User: An aspartate on one loop of my target, a cupin domain-containing protein from Burkholderiales, is ringed by hydrogen bonds from a nanobody's CDR2. How do nanobody mutations affect this interface?

Target: MPRSQVGMACALYVRDATDCFSDPFAVSFSSDDPWEKRMEHPLPDAPQRFVISHDAETDFKTGGLRDYSAYRDLGVAAATNGLVKAHVIRMIAPFRPELSVRHHHNVQFQWVYCLKGWFETDFEGIGRQRLVAGSCWVQPPGIRHTVVGWSDDCELLEILMPAEHETINDR

Starting nanobody: EVQLVESGGGLVQAGESLRLSCAASGSMDNILAVGWYRQPPGKQREGVAAIVASGNPYYAESVKGRFAISKANAKNTVYLQMNSLRPEDTAVYYCKVYQGTNQYWGQGTQVTVSS

Backbone model:
Amino acid sequence: MPRSQVGMACALYVRDATDCFSDPFAVSFSSDDPWEKRMEHPLPDAPQRFVISHDAETDFKTGGLRDYSAYRDLGVAAATNGLVKAHVIRMIAPFRPELSVRHHHNVQFQWVYCLKGWFETDFEGIGRQRLVAGSCWVQPPGIRHTVVGWSDDCELLEILMPAEHETINDR
Amino acid sequence: EVQLVESGGGLVQAGESLRLSCAASGSMDNILAVGWYRQPPGKQREGVAAIVASGNPYYAESVKGRFAISKANAKNTVYLQMNSLRPEDTAVYYCKVYQGTNQYWGQGTQVTVSS
């Protein structure tokens, strides 16, 4: 897949290219305001809700496609009515090479922040990259990648948009 | 809420075998994985083997083919069979359990492999 097509999953729509420099509407919006027309992703119908998640109140769970990790849901998908999913991923088994399956995700946004240890992934067209504690990356939509290692204490924060998406195995 | 007691460590010669045991007591609800970790002298603790909730075993590459993890659920005990031991396997070996949000460690048992 050419990298030039990665951005097509999250299209910005610009209906009117009127410049916003020092115009008389700087403090207000109207139907002719180009900034109002640049909102490409409408907010959900229902209001979002306040949520807080404390580590001691929520258990990690298994049962997903990958039995070597456990997930702690942070309540974000429910609070945002499916706009955003956020969870902590904890690795609960040592890495083994058989887990190196190239895949991609059908998402508009994916961001990964390393909370503990390290996590390593090979990205098609970029090469092998390692997150250490305190580091993060954005994975462009559709980028093919293969997990190639993790530390025994690895924990990651993952944020995805939309909350429901597909993981597609590649060859 | 889970207590872990390792046993079976000791001094052995390279090429020999050793079997570690980890007896677990307390509440066994919501076990996500059980496994073995080791800390070689002067190094960080590293994973050795685990059995995840699905029953699948996992092994670090350095021990695959030589070590075998198993469990006896009726005894709440996890075993690590260590064959073809090498001097680089010298470490304190720890049993670990992932339960819900919590992680529990045993006290460790010393394994020393002499050349």
């Amino acid at each position: 897949m050419p990298r030039s097509q990665v951005g097509m999953a999250c299209a910005l729509y610009v209906r009117d290219a009127t410049d916003c420099f020092s115009d008389p509407f700087a403090v207000s919006f109207s139907s002719d305001d180009p900034w109002e027309k640049r909102m490409e992703h409408p907010l959900p119908d229902a209001p979002q809700r306040f949520v807080i998640s404390h580590d001691a109140e929520t258990d990690f769970k298994t049962g997903g496609l990958r039995d070597y990790s456990a997930y702690r849901d942070l309540g974000v998908a429910a609070a945002t009515n499916g706009l955003v999913k956020a969870h902590v991923i904890r690795m609960i088994a040592p890495f083994r090479p058989e887990l190196s399956v190239r895949h991609h995700h059908n998402v508009q946004f994916q961001w990964v922040y390393c909370l503990k240890g390290w996590f390593e992934t090979d990205f098609e067209g970029i090469g092998r990259q390692r997150l250490v504690a305190g580091s993060c990356w954005v994975q462009p939509p559709g980028i093919r990648h293969t997990v190639v290692g993790w530390s025994d204490d690895c924990e990651l924060l993952e944020i995805l948009m939309p909350a429901e998406h597909e993981t597609i195995n590649d060859r | 809420e889970v207590q872990l007691v390792e046993s079976g460590g000791g001094l052995v010669q390279a090429g020999e075998s050793l079997r570690l045991s980890c007896a677990a007591s307390g509440s066994m609800d919501n076990i996500l994985a059980v496994g073995w970790y080791r800390q070689p002298p002067g190094k960080q603790r590293e994973g050795v083997a685990a059995i995840v909730a699905s029953g699948n075993p996992y092994y670090a590459e350095s021990v695959k083919g030589r070590f075998a993890i198993s469990k006896a659920n009726a005894k709440n005990t996890v075993y690590l069979q260590m064959n073809s031991l090498r001097p680089e396997d010298t470490a304190v070996y720890y049993c670990k359990v992932y339960q819900g949000t919590n992680q529990y460690w045993g006290q460790g048992t010393q394994v020393t492999v002499s050349s």

Model: That is the target's Asp67, numbering each chain sequentially. It pairs with the binder's Ser54, Asn56 and Tyr58, while CDR3 lies near the target's Arg90. All structures and binding changes here are computed, with no measurement to confirm them.

User: What happens with N56K and Q103S?

Model: Binder Asn56 hydrogen-bonds to target Asp67, and Gln103 rests against target Arg90. Predicted affinity is essentially unchanged, so the starting design stays. Lys56 hardly reaches Asp67, while Ser103 hydrogen-bonds to Arg90; losses and gains may cancel.

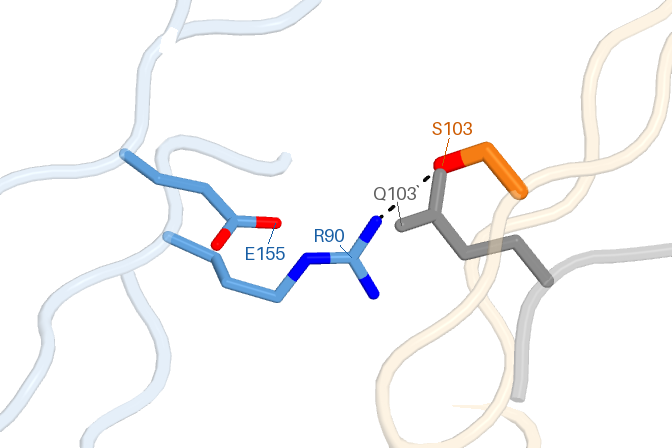
Q103S near target Arg90 and Glu155, with the old side chain gray, the new one orange and target residues blue. Each close-up shows one of several predicted models, with close polar atoms joined by dashes; only those that persist from model to model count as bonds in the text.

User: How about L32F with Y58N?

Model: Binder Leu32 touches target Phe60 and Thr62. Besides bonding to Asp67, Tyr58 packs against it and the target's Tyr68, Ala93, Arg96 and Leu99. The variant comes out far behind in the prediction, with no reliable binding pose. Losing that well-connected ring is a plausible cause, though Phe32 may contribute.

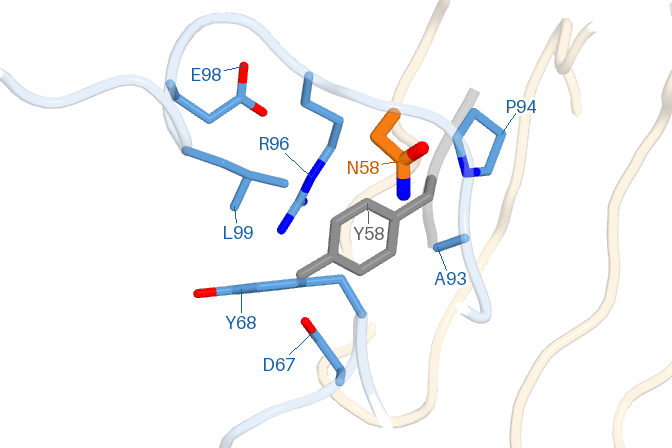
Y58N with target Asp67, Tyr68, Ala93, Arg96 and Leu99.

User: And P57I with Q103A?

Model: Binder Pro57 hydrogen-bonds through its backbone to target Arg96, and Gln103 lies against Arg90. Predicted affinity is lower. The pose is uncertain, so contacts cannot explain why.

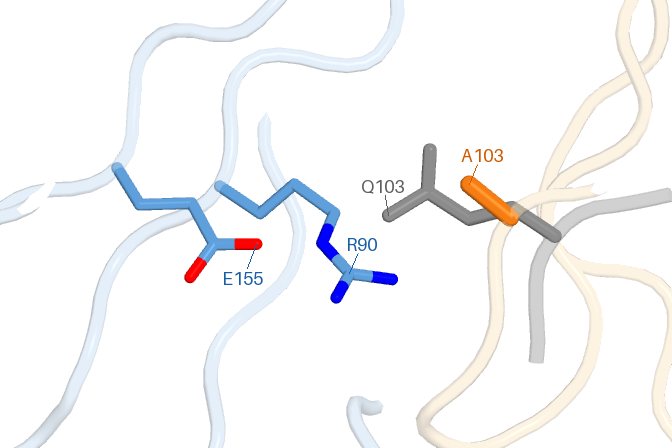
Q103A beside target Arg90 and Glu155.

User: What does Y59P do?

Model: Binder Tyr59 only grazes target Pro94, Phe95 and Arg96. The mutation is computed to be favorable, giving a new best design so far. Pro59 makes little contact, but neighboring Ala60 now meets target Pro94, while a few contacts, including Pro57's backbone bond, disappear. Proline restricts the backbone and may settle this stretch.

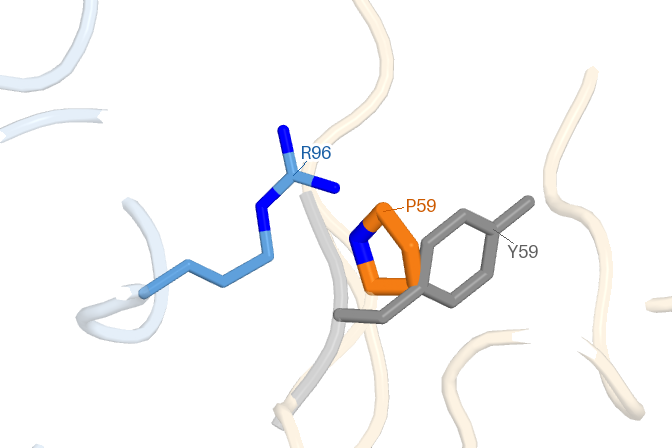
Y59P beside target Arg96.

User: What if L32I and T101Y are added?

Model: Binder Leu32 touches target Phe60 and Thr62; Thr101 touches Phe60 and hydrogen-bonds to target Asp55 and, through its backbone, Arg90. Predicted affinity is higher, and both are carried forward. Ile32 keeps only Phe60. Tyr101 retains the bonds, adds a backbone bond to target Asp59, and packs against Asp55, Ala56, Phe60 and Arg72. Binder Gly100 also pairs backbones with Phe60. The broader ring probably helps, though neither mutation is isolated.

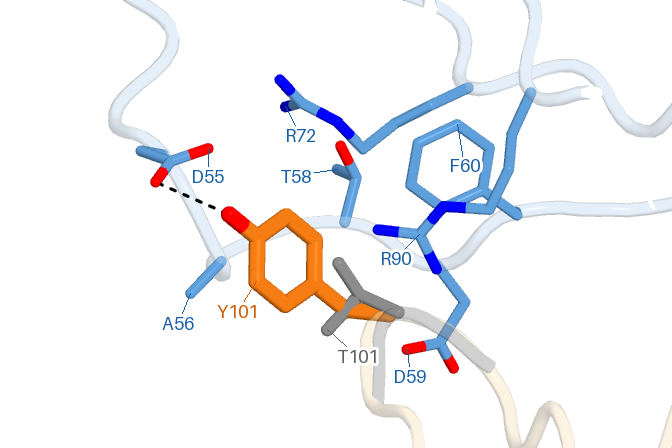
T101Y among target Asp55, Ala56, Asp59, Phe60, Arg72 and Arg90.

User: How do A50R and Y101I fare?

Model: Binder Ala50 sits against target Ala93, and Tyr101 spans the patch from Asp55 to Arg72. The pair is expected to hurt badly, and no dependable pose emerges. Arginine may be too large for its spot, and isoleucine lacks tyrosine's reach and hydroxyl.

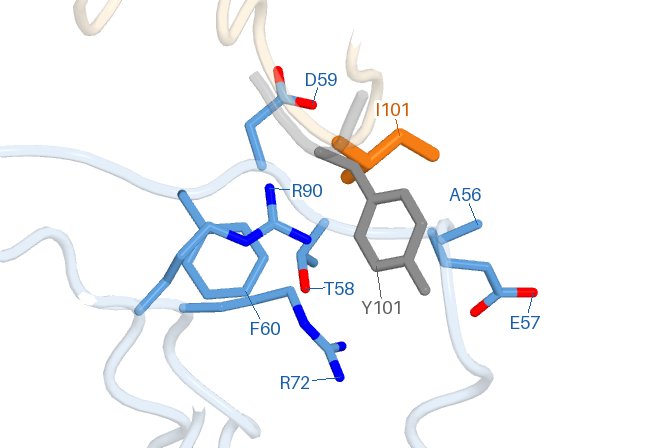
Y101I laid onto the earlier design's pose, near target Ala56, Phe60 and Arg72.

User: What about G100L alone?

Model: Binder Gly100 makes the backbone hydrogen bond with target Phe60. Predicted affinity is much lower, and the complex cannot be modelled convincingly. Glycine fits tight spaces and allows unusual backbone angles; this loop may need either property.

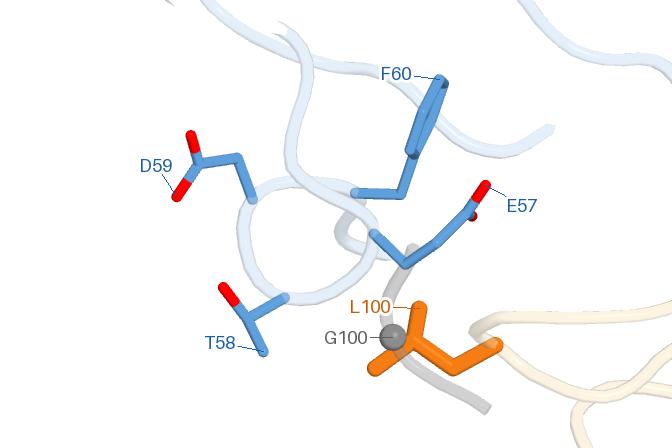
G100L beside target Glu57, Thr58, Asp59 and Phe60.

User: And G100Y with Q103H?

Model: Binder Gly100 adjoins target Phe60, and Gln103 contacts Arg90. This combination is computed to be strongly unfavorable, without a trustworthy pose. Given the leucine result, replacing glycine could be enough to account for it.

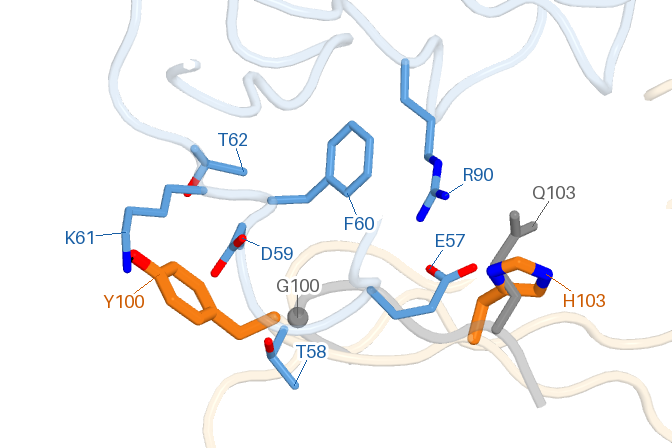
G100Y and Q103H with target Asp59, Phe60, Thr62 and Arg90.

User: Where does P57I with Y98F land?

Model: Binder Pro57 now just brushes target Arg96, while Tyr98 packs against target Arg90 and Ile92. The variant comes out ahead in the prediction and becomes the best design so far. Ile57 and Phe98 keep the same partners, so contacts do not explain the gain. Dropping a hydroxyl may suit the nonpolar Ile92. P57I's earlier setback could reflect Q103A or the different background.

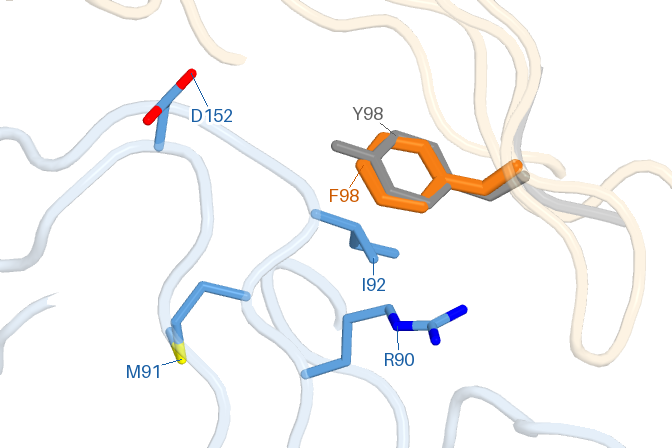
Y98F with target Arg90, Met91, Ile92 and Asp152.

User: What about the reversals F98Y and Y101T?

Model: Binder Phe98 lies on target Arg90 and Ile92, and Tyr101 covers the Asp55 patch. Together the reversals are expected to hurt. Tyr98 keeps its partners, but Thr101 loses target Ala56, Arg72 and the hydrogen bonds to Asp55 and Asp59. That fits a preference for the larger residue, although the restored hydroxyl at 98 may also matter.

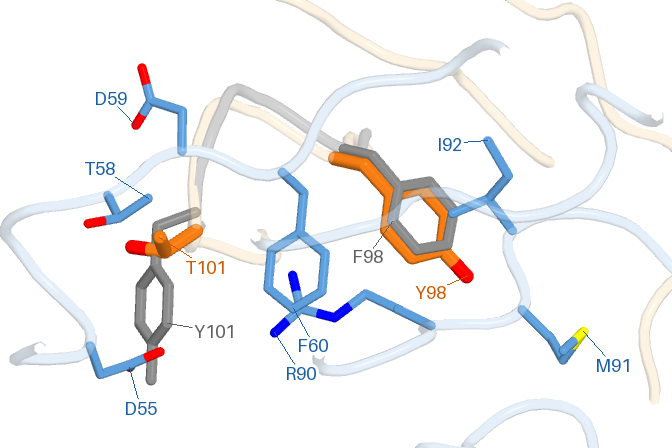
Y101T and F98Y with target Asp55, Asp59, Phe60, Arg90 and Ile92.

User: How does F98I with G100F do?

Model: Binder Phe98 contacts target Arg90 and Ile92; Gly100 now only skims target Asp59, Phe60 and Arg90. Predicted affinity is far lower, with no credible pose. Bulk at 100 is again suspect, and the lost ring at 98 may add to it.

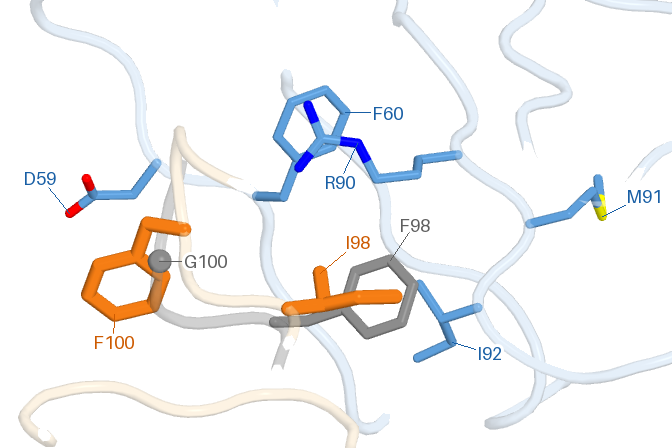
G100F and F98I with target Asp59, Phe60, Arg90 and Ile92.

User: Does K96R change anything?

Model: Binder Lys96 scarcely reaches target Asp152. The prediction comes out about level, so lysine stays. The new arginine hydrogen-bonds to Asp152's backbone, but binder Ala60 and Gln103 lose their packing, perhaps offsetting it.

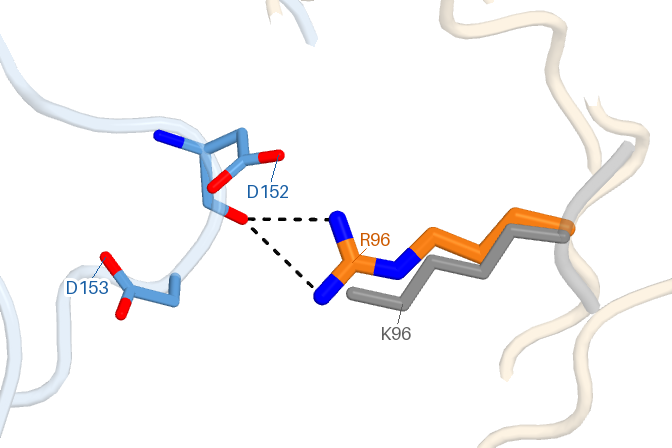
K96R near target Asp152 and Asp153.

User: What does Y58S do?

Model: Binder Tyr58 bonds to target Asp67 and packs against it, Tyr68, Ala93 and Leu99. The mutation is computed to be unfavorable. Ser58 touches only target Arg96. Serine keeps a hydroxyl, but it is apparently too short to reach Asp67 or fill the ring's space.

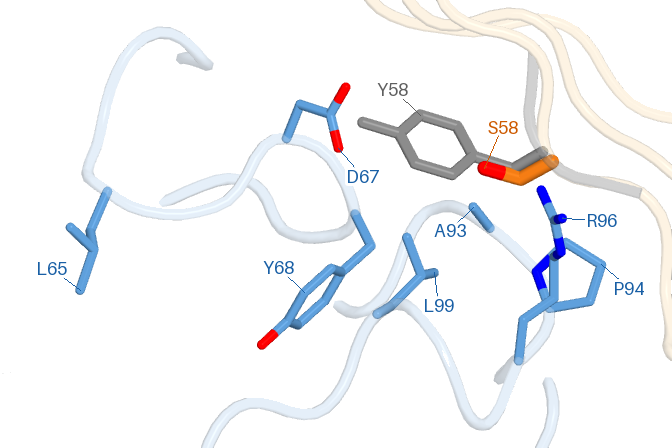
Y58S among target Asp67, Tyr68, Ala93, Arg96 and Leu99.

User: And A50L with G100P?

Model: Binder Ala50 meets target Ala93, and Gly100 lies lightly along Asp59, Phe60 and Arg90. The variant falls far behind in the prediction, its pose unresolved. Leucine may crowd Ala93, while proline removes glycine's flexibility and backbone NH. Either could be responsible.

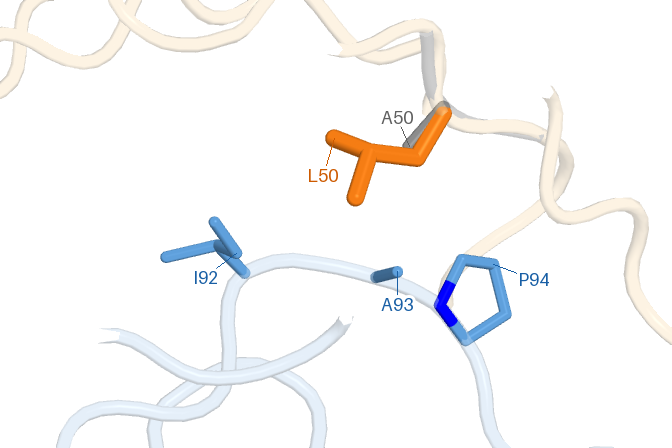
A50L laid onto the earlier design's pose, near target Ile92, Ala93 and Pro94.

User: What about A50G with Y58F?

Model: Binder Ala50's methyl touches target Ala93, and Tyr58's hydroxyl bonds to Asp67. Predicted affinity is lower. Phe58 preserves the ring's packing but not that bond, and Gly50 loses Ala93. Elsewhere, binder Ile32 gains target Thr62 while Ala60 leaves target Pro94. Both the methyl and the hydroxyl may matter, but their effects cannot be separated.

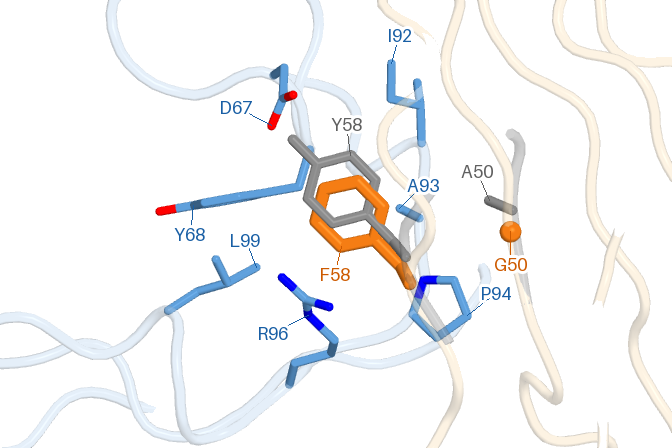
Y58F and A50G with target Asp67, Tyr68, Ala93, Pro94 and Leu99.

User: How about Y58Q with Y101F?

Model: Binder Tyr58 and Tyr101 bond to target Asp67 and Asp55 respectively, and both pack broadly. The pair is computed to be highly unfavorable. Gln58 hydrogen-bonds to target Asp67 and Arg96 but packs only against Ala93, and binder Ser54 loses its Asp67 bond. Phe101 keeps its packing and backbone bonds without bonding to Asp55. Each seems to supply only part of what tyrosine offers.

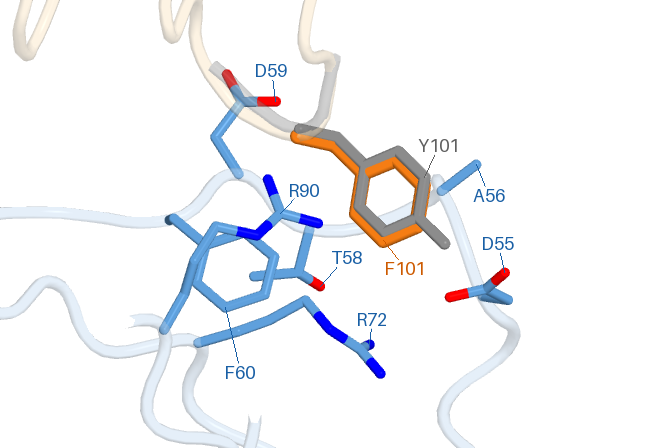
Y101F among target Asp55, Ala56, Phe60, Arg72 and Arg90.

User: Which design is best overall, and what does this target want?

Model: The design carrying L32I, P57I, Y59P, Y98F and T101Y has a confidently modelled interface and much higher predicted affinity than the start.

Final nanobody: EVQLVESGGGLVQAGESLRLSCAASGSMDNIIAVGWYRQPPGKQREGVAAIVASGNIYPAESVKGRFAISKANAKNTVYLQMNSLRPEDTAVYYCKVFQGYNQYWGQGTQVTVSS

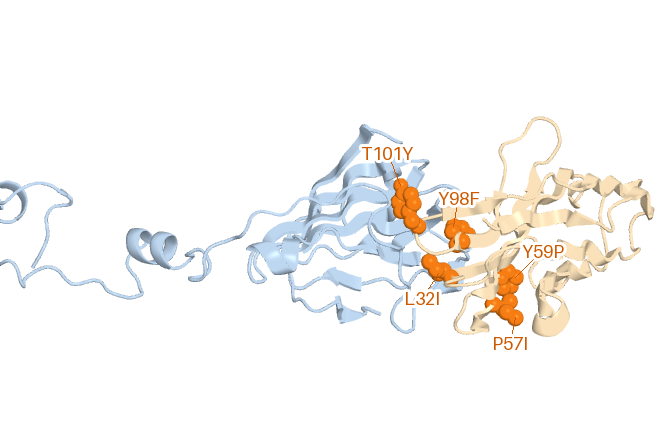
The final complex, with the target pale blue, the binder pale orange and side chains that differ from the start as orange spheres.

The predictions favor tyrosines at binder positions 58 and 101, each combining broad ring packing with a hydrogen bond to a target aspartate, Asp67 or Asp55. Binder Ser54 and Asn56 complete the polar group around Asp67. Phenylalanine at 98 suits the target's Arg90 and Ile92, and proline is favored at 59. The isoleucines at 32 and 57 arrive with other mutations, so their own value is uncertain.

The predictions also favor staying small at the binder's Gly100 and Ala50, although the evidence at 50 comes only from paired mutations. They argue against bulk or proline at 100, large side chains at 50, and giving up either tyrosine's ring or hydroxyl.